Single substitutions in a helical minibinder against YchN

The starting design is a 75-residue minibinder of three helices, and the prediction does not settle on how it sits against its target, the protein YchN. None of the binders described here has been made or assayed, so all structures and effects on binding are predictions.

Target sequence: MQKIVIVANGAAYGSESLFNSLRLAIALREQESELDLRLFLMSDAVTAGLRGQKPAEGYNIQQMLEILTAQNVPVKLCKTCTDGRGISALPLIDGVEIGTLVELAQWTLSADKLLTF

Starting design: SEEEERVRREYDALMARLRRMVRNLKNARARQRFFRQLADIAMSMLSHAKKKAAALKVLKGLERQVRRDAAEAAQ

Predicted complex (target, then binder):
């Protein structure tokens, strides 16, 4: 089973970096039924893991993440990044968890492909 | 408005129910197809607050399709 890790750094709204990473993740799951796909969100991307997103226009990042977690795609938010932003205790999207740099390192060492956005 | 909020709550509830129903489908190709259709809605203008009523119509159609696929797999 191929292992792919996507690392995303861009904020949920205001740029398309994170959106494009999620679009790719969804397309990968559509094309490959036997894929070990994992998402690790860092920097400003960690805010995308919060519940209660109500975008006025365009795409809904929370719903895209919910669709991925419903397909058993692990989604982790960097603990250092959530602590630094003061959001570690806020309610997270179902299936989204806080993760550590140690876990990302383990994912990186075991991945067949790692893509950064 | 109160009408927009009621429609939004109904939309959110149906999206959540659909994600659960699709996750439980036995056919892997059907799961992949339906998850892509839900993602298309989440990525489109239909996720916009003022478009939720139109999105509900689409989601109810999807719900009927998912129920049909689930019933066929159980036979």
């Amino acid at each position: 089973m191929q292992k792919i890790v996507i690392v995303a750094n861009g904020a949920a709204y205001g740029s398309e970096s994170l959106f494009n990473s999620l679009r790719l993740a969804i397309a990968l799951r559509e094309q490959e039924s036997e894929l070990d796909l994992r998402l690790f969100l860092m920097s400003d991307a960690v805010t995308a893991g919060l519940r209660g997103q109500k975008p006025a226009e365009g795409y809904n990042i929370q719903q895209m993440l919910e669709i991925l977690t419903a397909q058993n795609v692990p989604v982790k938010l960097c603990k250092t990044c959530t602590d630094g932003r003061g959001i570690s205790a806020l309610p997270l999207i179902d299936g989204v968890e806080i993760g550590t740099l140690v876990e990302l390192a383990q994912w990186t060492l075991s991945a067949d492909k790692l893509l950064t956005f | 408005s109160e009408e927009e909020e009621r429609v939004r709550r109904e939309y959110d509830a149906l999206m959540a129910r659909l994600r659960r129903m699709v996750r439980n489908l036995k056919n892997a190709r059907a799961r992949q197809r339906f998850f892509r259709q839900l993602a298309d809605i989440a990525m489109s203008m239909l996720s916009h607050a003022k478009k939720k009523a139109a999105a509900l119509k689409v989601l109810k159609g999807l719900e009927r399709q998912v129920r049909r696929d689930a019933a066929e797999a159980a036979q």

Each design makes one substitution in the binder and is compared with the parent sequence, meaning the best sequence up to that point.

R36H, in helix 2, is computed to be unfavorable. It replaces a long, positively charged side chain with a shorter, mostly neutral ring. The binder has no reliable placement with either residue, so the decline cannot be tied to a specific lost contact.

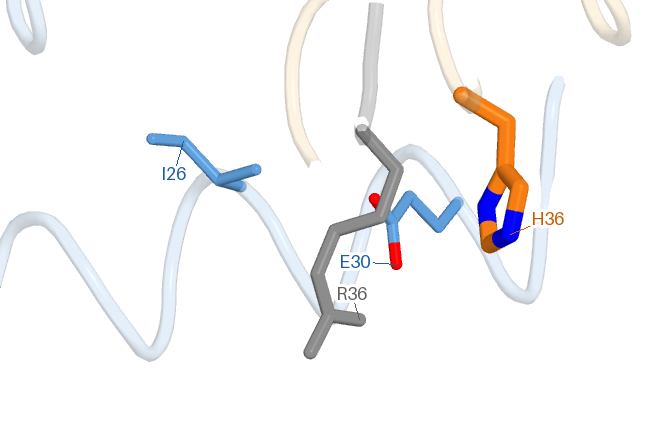
R36H near target I26 and E30, with the old side chain in gray, the new one in orange and target residues in blue. Here and below, any dashes link polar atoms that lie close in one sampled model; the text goes by what most predictions agree on, which may be fewer bonds.

For Q32Y, also in helix 2, the predicted effect is negative. Tyrosine brings a bulky aromatic ring in place of a flexible amide, but the binding geometry stays uncertain and offers no explanation.

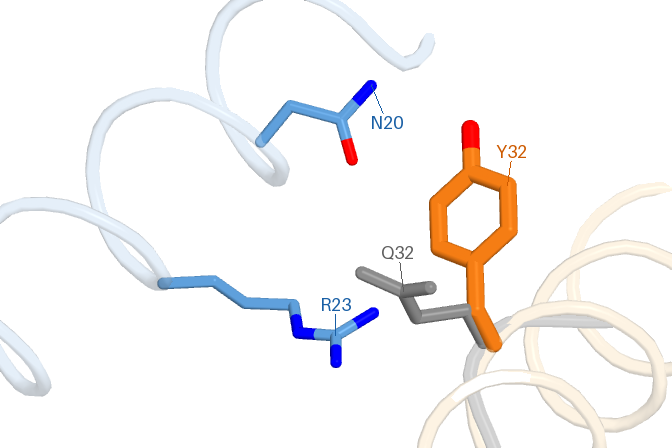
Q32Y with target N20 and R23, the old binder superposed on the new pose.

R19Q, in helix 1, is computed to be about neutral. Glutamine removes the positive charge while keeping a polar side chain. The binder still lacks a defined position on the target, and the substitution is not retained.

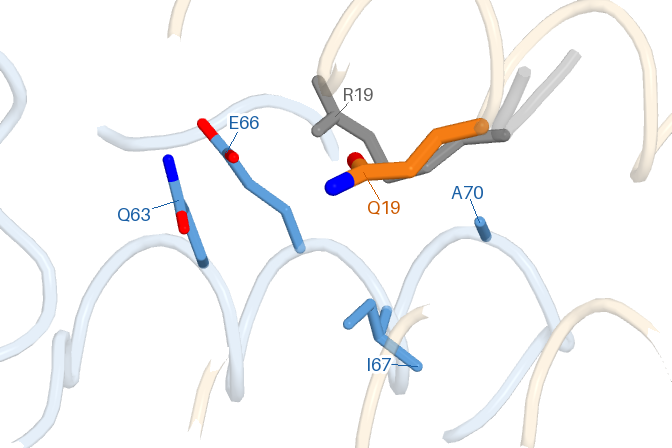
R19Q with target Q63, E66, I67 and A70.

The predicted effect of L38R in helix 2 is negative. Putting a charge in place of leucine could disturb hydrophobic packing among the binder's helices, although neither complex is modelled well enough to support a specific cause.

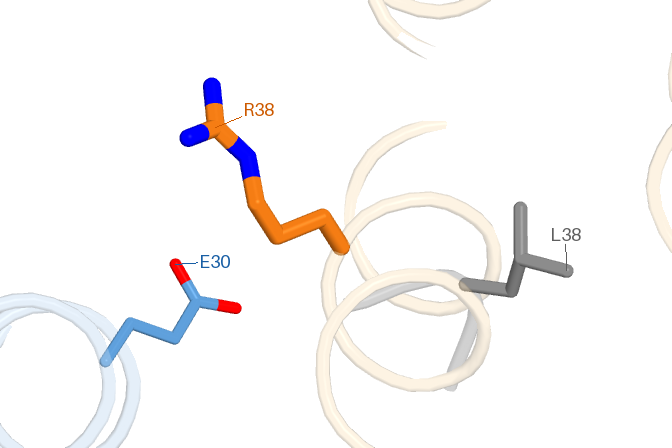
L38R with target E30, the old binder overlaid on the new pose.

L14I makes little predicted difference. This helix 1 substitution preserves size and hydrophobicity and only moves the branch point of the side chain. How the binder docks remains unresolved, and L14 stays.

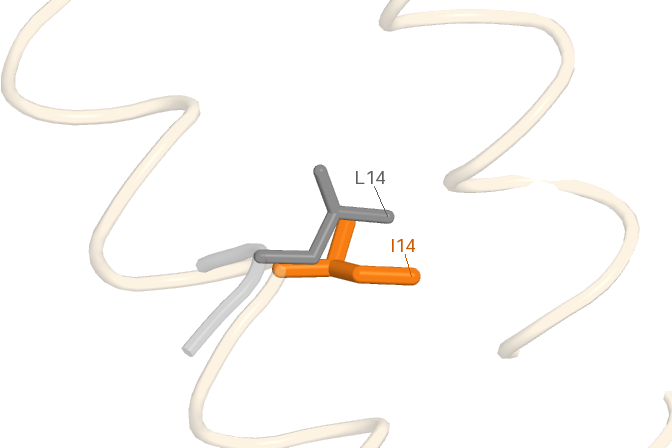
L14I, with no target residue near enough to be drawn.

Q32K returns to position 32 and is computed to be roughly neutral. Lysine, like glutamine, is flexible with a polar end, which may be why it is tolerated better than tyrosine. No dependable contacts are available to check that reading.

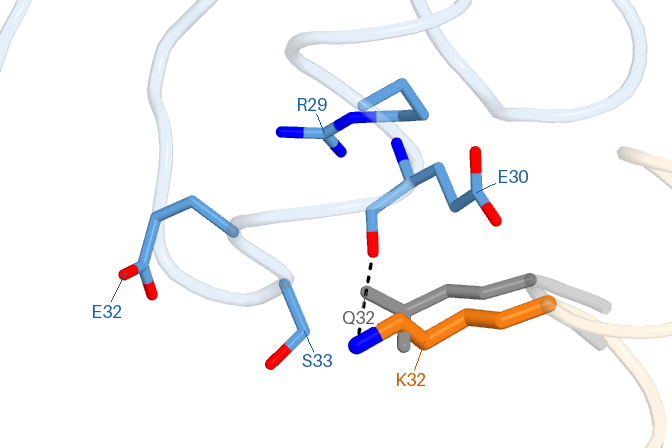
Q32K with target R29, E30, E32 and S33.

In helix 2, M43V is computed to be unfavorable. Valine is shorter than methionine and, being branched close to the backbone, less suited to a helix. Either property could matter, but the orientation on the target is uncertain in both designs.

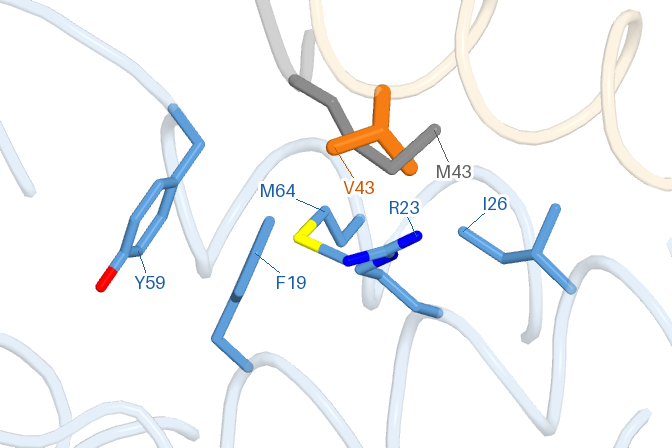
M43V with target F19, R23, I26, Y59 and M64.

S47F, in the loop between helices 2 and 3, leaves the prediction essentially unchanged. Exchanging a small hydroxyl side chain for a large hydrophobic ring does not give the binder a definite site, and serine is kept.

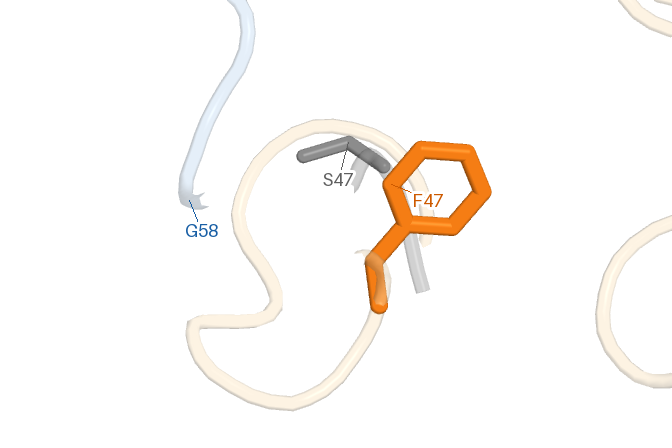
S47F with target G58, the old binder superposed on the new pose.

With D12T in helix 1, the predicted effect is negative. The substitution removes a negative charge and adds a branch next to the backbone. Neither version docks reliably, which leaves the cause open.

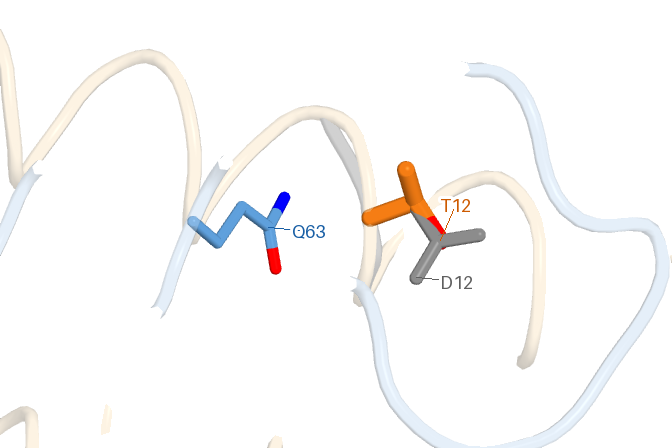
D12T with target Q63, the old binder aligned onto the new pose.

S44Q, just after helix 2, is computed to be unfavorable. It lengthens a polar side chain in the loop, and the placement is again too uncertain for contacts to explain the result. The parent sequence is still the starting design.

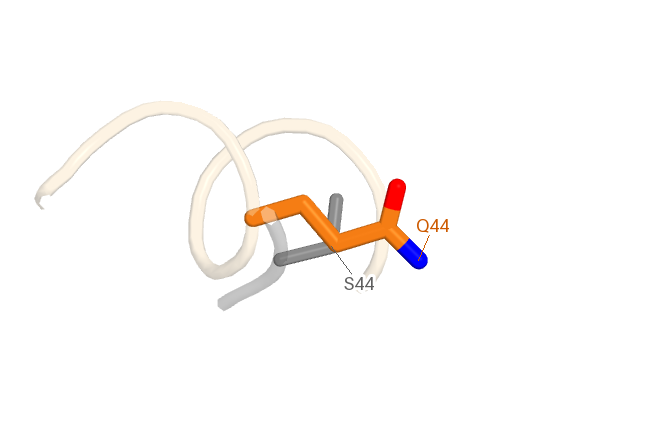
S44Q, with the old binder overlaid on the new pose and no target residue within drawing range.

For M45Q, at the next loop position, the predicted effect is large and positive. The binder now takes up a well-defined position, in which Q45 only grazes target G58 and Y59. Such light contact does not account for a gain of this size. One possibility is that a polar amide suits this loop at the edge of the interface better than hydrophobic methionine, favoring an arrangement that lets the helices engage the target. The M45Q design becomes the parent sequence.

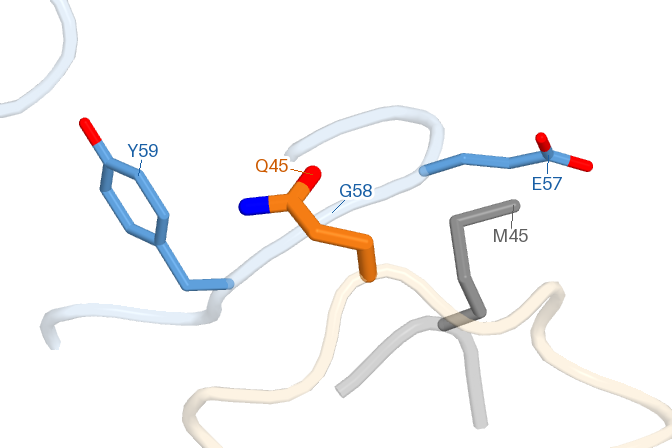
M45Q with target E57, G58 and Y59.

N27D, in the loop between helices 1 and 2, is computed to be close to neutral. Neither asparagine nor aspartate makes persistent contact with the target, which is consistent with an added negative charge mattering little here. N27 is retained.

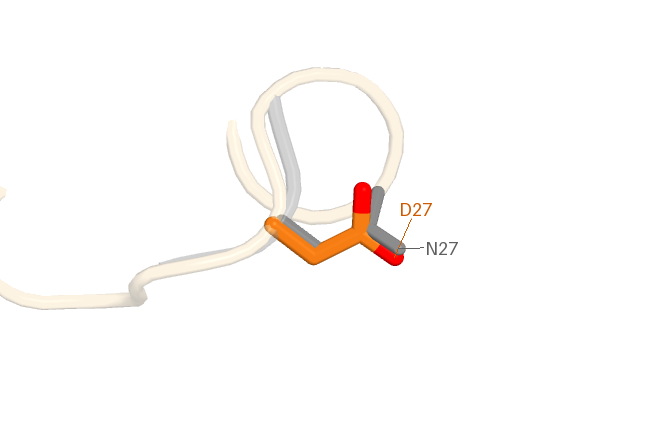
N27D, with no target residue close enough to appear.

K51S, in helix 3, is computed to be strongly unfavorable. In the parent sequence, K51 hydrogen bonds to the backbone of target G58, whereas serine makes no lasting contact. Lysine's length and terminal amino group probably let it secure this target loop from a distance that serine cannot span. Two contacts appear elsewhere, binder M15 against target Q63 and a hydrogen bond from binder Q32 to the backbone of target E30, but they do not compensate.

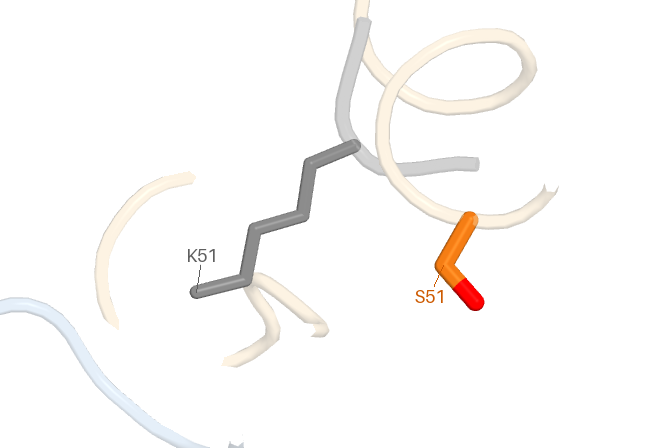
K51S, with the old binder superposed on the new pose and no target residue near enough to be shown.

The predicted effect of A42Y, in helix 2, is large and negative. A42 lies against target Q63, and its backbone hydrogen bonds to the backbone of target N60. With tyrosine, the binder no longer has a reliable placement. A bond between backbones requires the chains to approach closely, so the likely explanation is that alanine fits where an aromatic ring has no room.

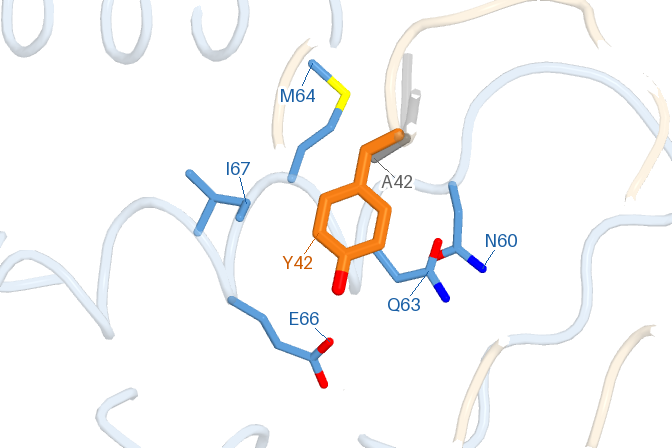
A42Y with target N60, Q63, M64, E66 and I67.

A39Y, one turn earlier in helix 2, is computed to be unfavorable. A39 rests against target I26 and I67. Tyrosine keeps both contacts, extends to target M64 and L68, and hydrogen bonds to the backbone of target L22. The added contacts therefore do not translate into better predicted binding. Fitting the ring among these hydrophobic side chains may strain the surrounding interface, while alanine lets the helix lie close.

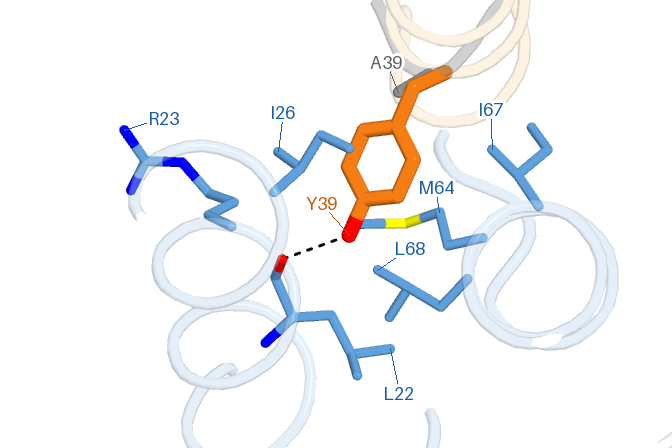
A39Y with target L22, R23, I26, M64, I67 and L68.

R19I, in helix 1, is computed to be favorable. R19 contacts target E66 and I67 and forms a salt bridge with E66. Isoleucine gives up E66 but stays against I67, and binder M15 gains a contact with target Q63. A compact hydrophobic side chain may suit I67 well enough to outweigh a salt bridge, which often contributes little when exposed to water. Removing the charge with R19Q had no clear effect, which fits a role for hydrophobicity, although that comparison was made before the binder had a defined position. R19I is carried forward.

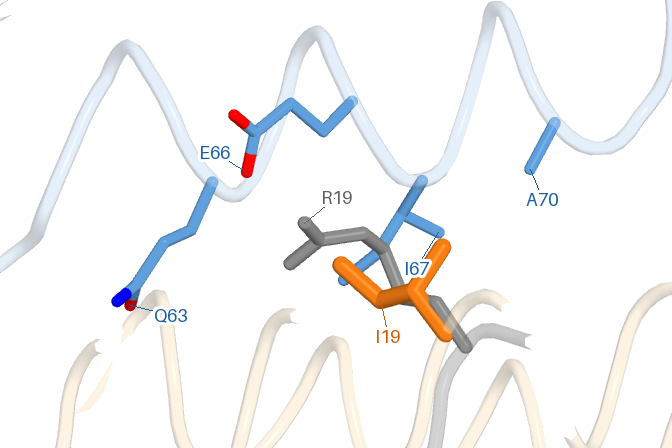
R19I with target Q63, E66, I67 and A70.

The best design overall combines M45Q and R19I. Its predicted binding is far better than that of the starting design, and its interface is modelled with confidence.

Final design: SEEEERVRREYDALMARLIRMVRNLKNARARQRFFRQLADIAMSQLSHAKKKAAALKVLKGLERQVRRDAAEAAQ

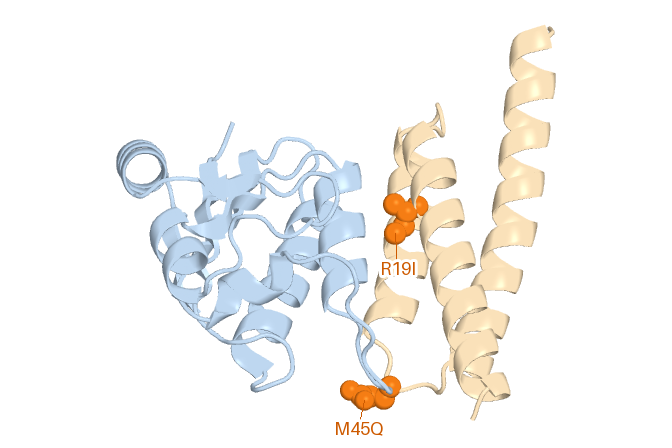
The whole final complex, with the target in pale blue, the binder in pale orange and the side chains that differ from the start as orange spheres.

In this complex, binder helix 1 follows the target helix that carries Q63, I67 and A70. Binder Y11 and D12 hydrogen bond to Q63, with Y11 and M15 also lying against it, while I19 meets I67 and binder R23 meets A70. From helix 2, F35 covers target I67, A70 and Q71, A39 contacts I26 and I67, and M43 reaches target F19, R23 and M64. Binder R36 forms a salt bridge with target E30. These roles suggest in hindsight why R36H, M43V and D12T are unfavorable, though all three were evaluated without a reliable placement. At the target loop, binder A42 and K51 keep their hydrogen bonds to N60 and G58, and H48 rests on A56. Binder R8 sits close to the like-charged target K54, a possible repulsion that no design examines.

For this target, the predictions favor hydrophobic side chains at binder positions 19, 35 and 43 over the helical surface around target I67 and M64, with small residues at 39 and 42 where the chains come close. Around that center they favor hydrogen bonding partners for target Q63 at 11 and 12, arginine at 36 opposite target E30, and a long donor such as lysine at 51 for the backbone of target G58. Glutamine is strongly preferred to methionine at loop position 45, for reasons its contacts leave unclear. The predictions argue against tyrosine at 39 or 42, against shortening the side chain at 51, and against choosing a residue simply because it adds contacts or preserves a salt bridge.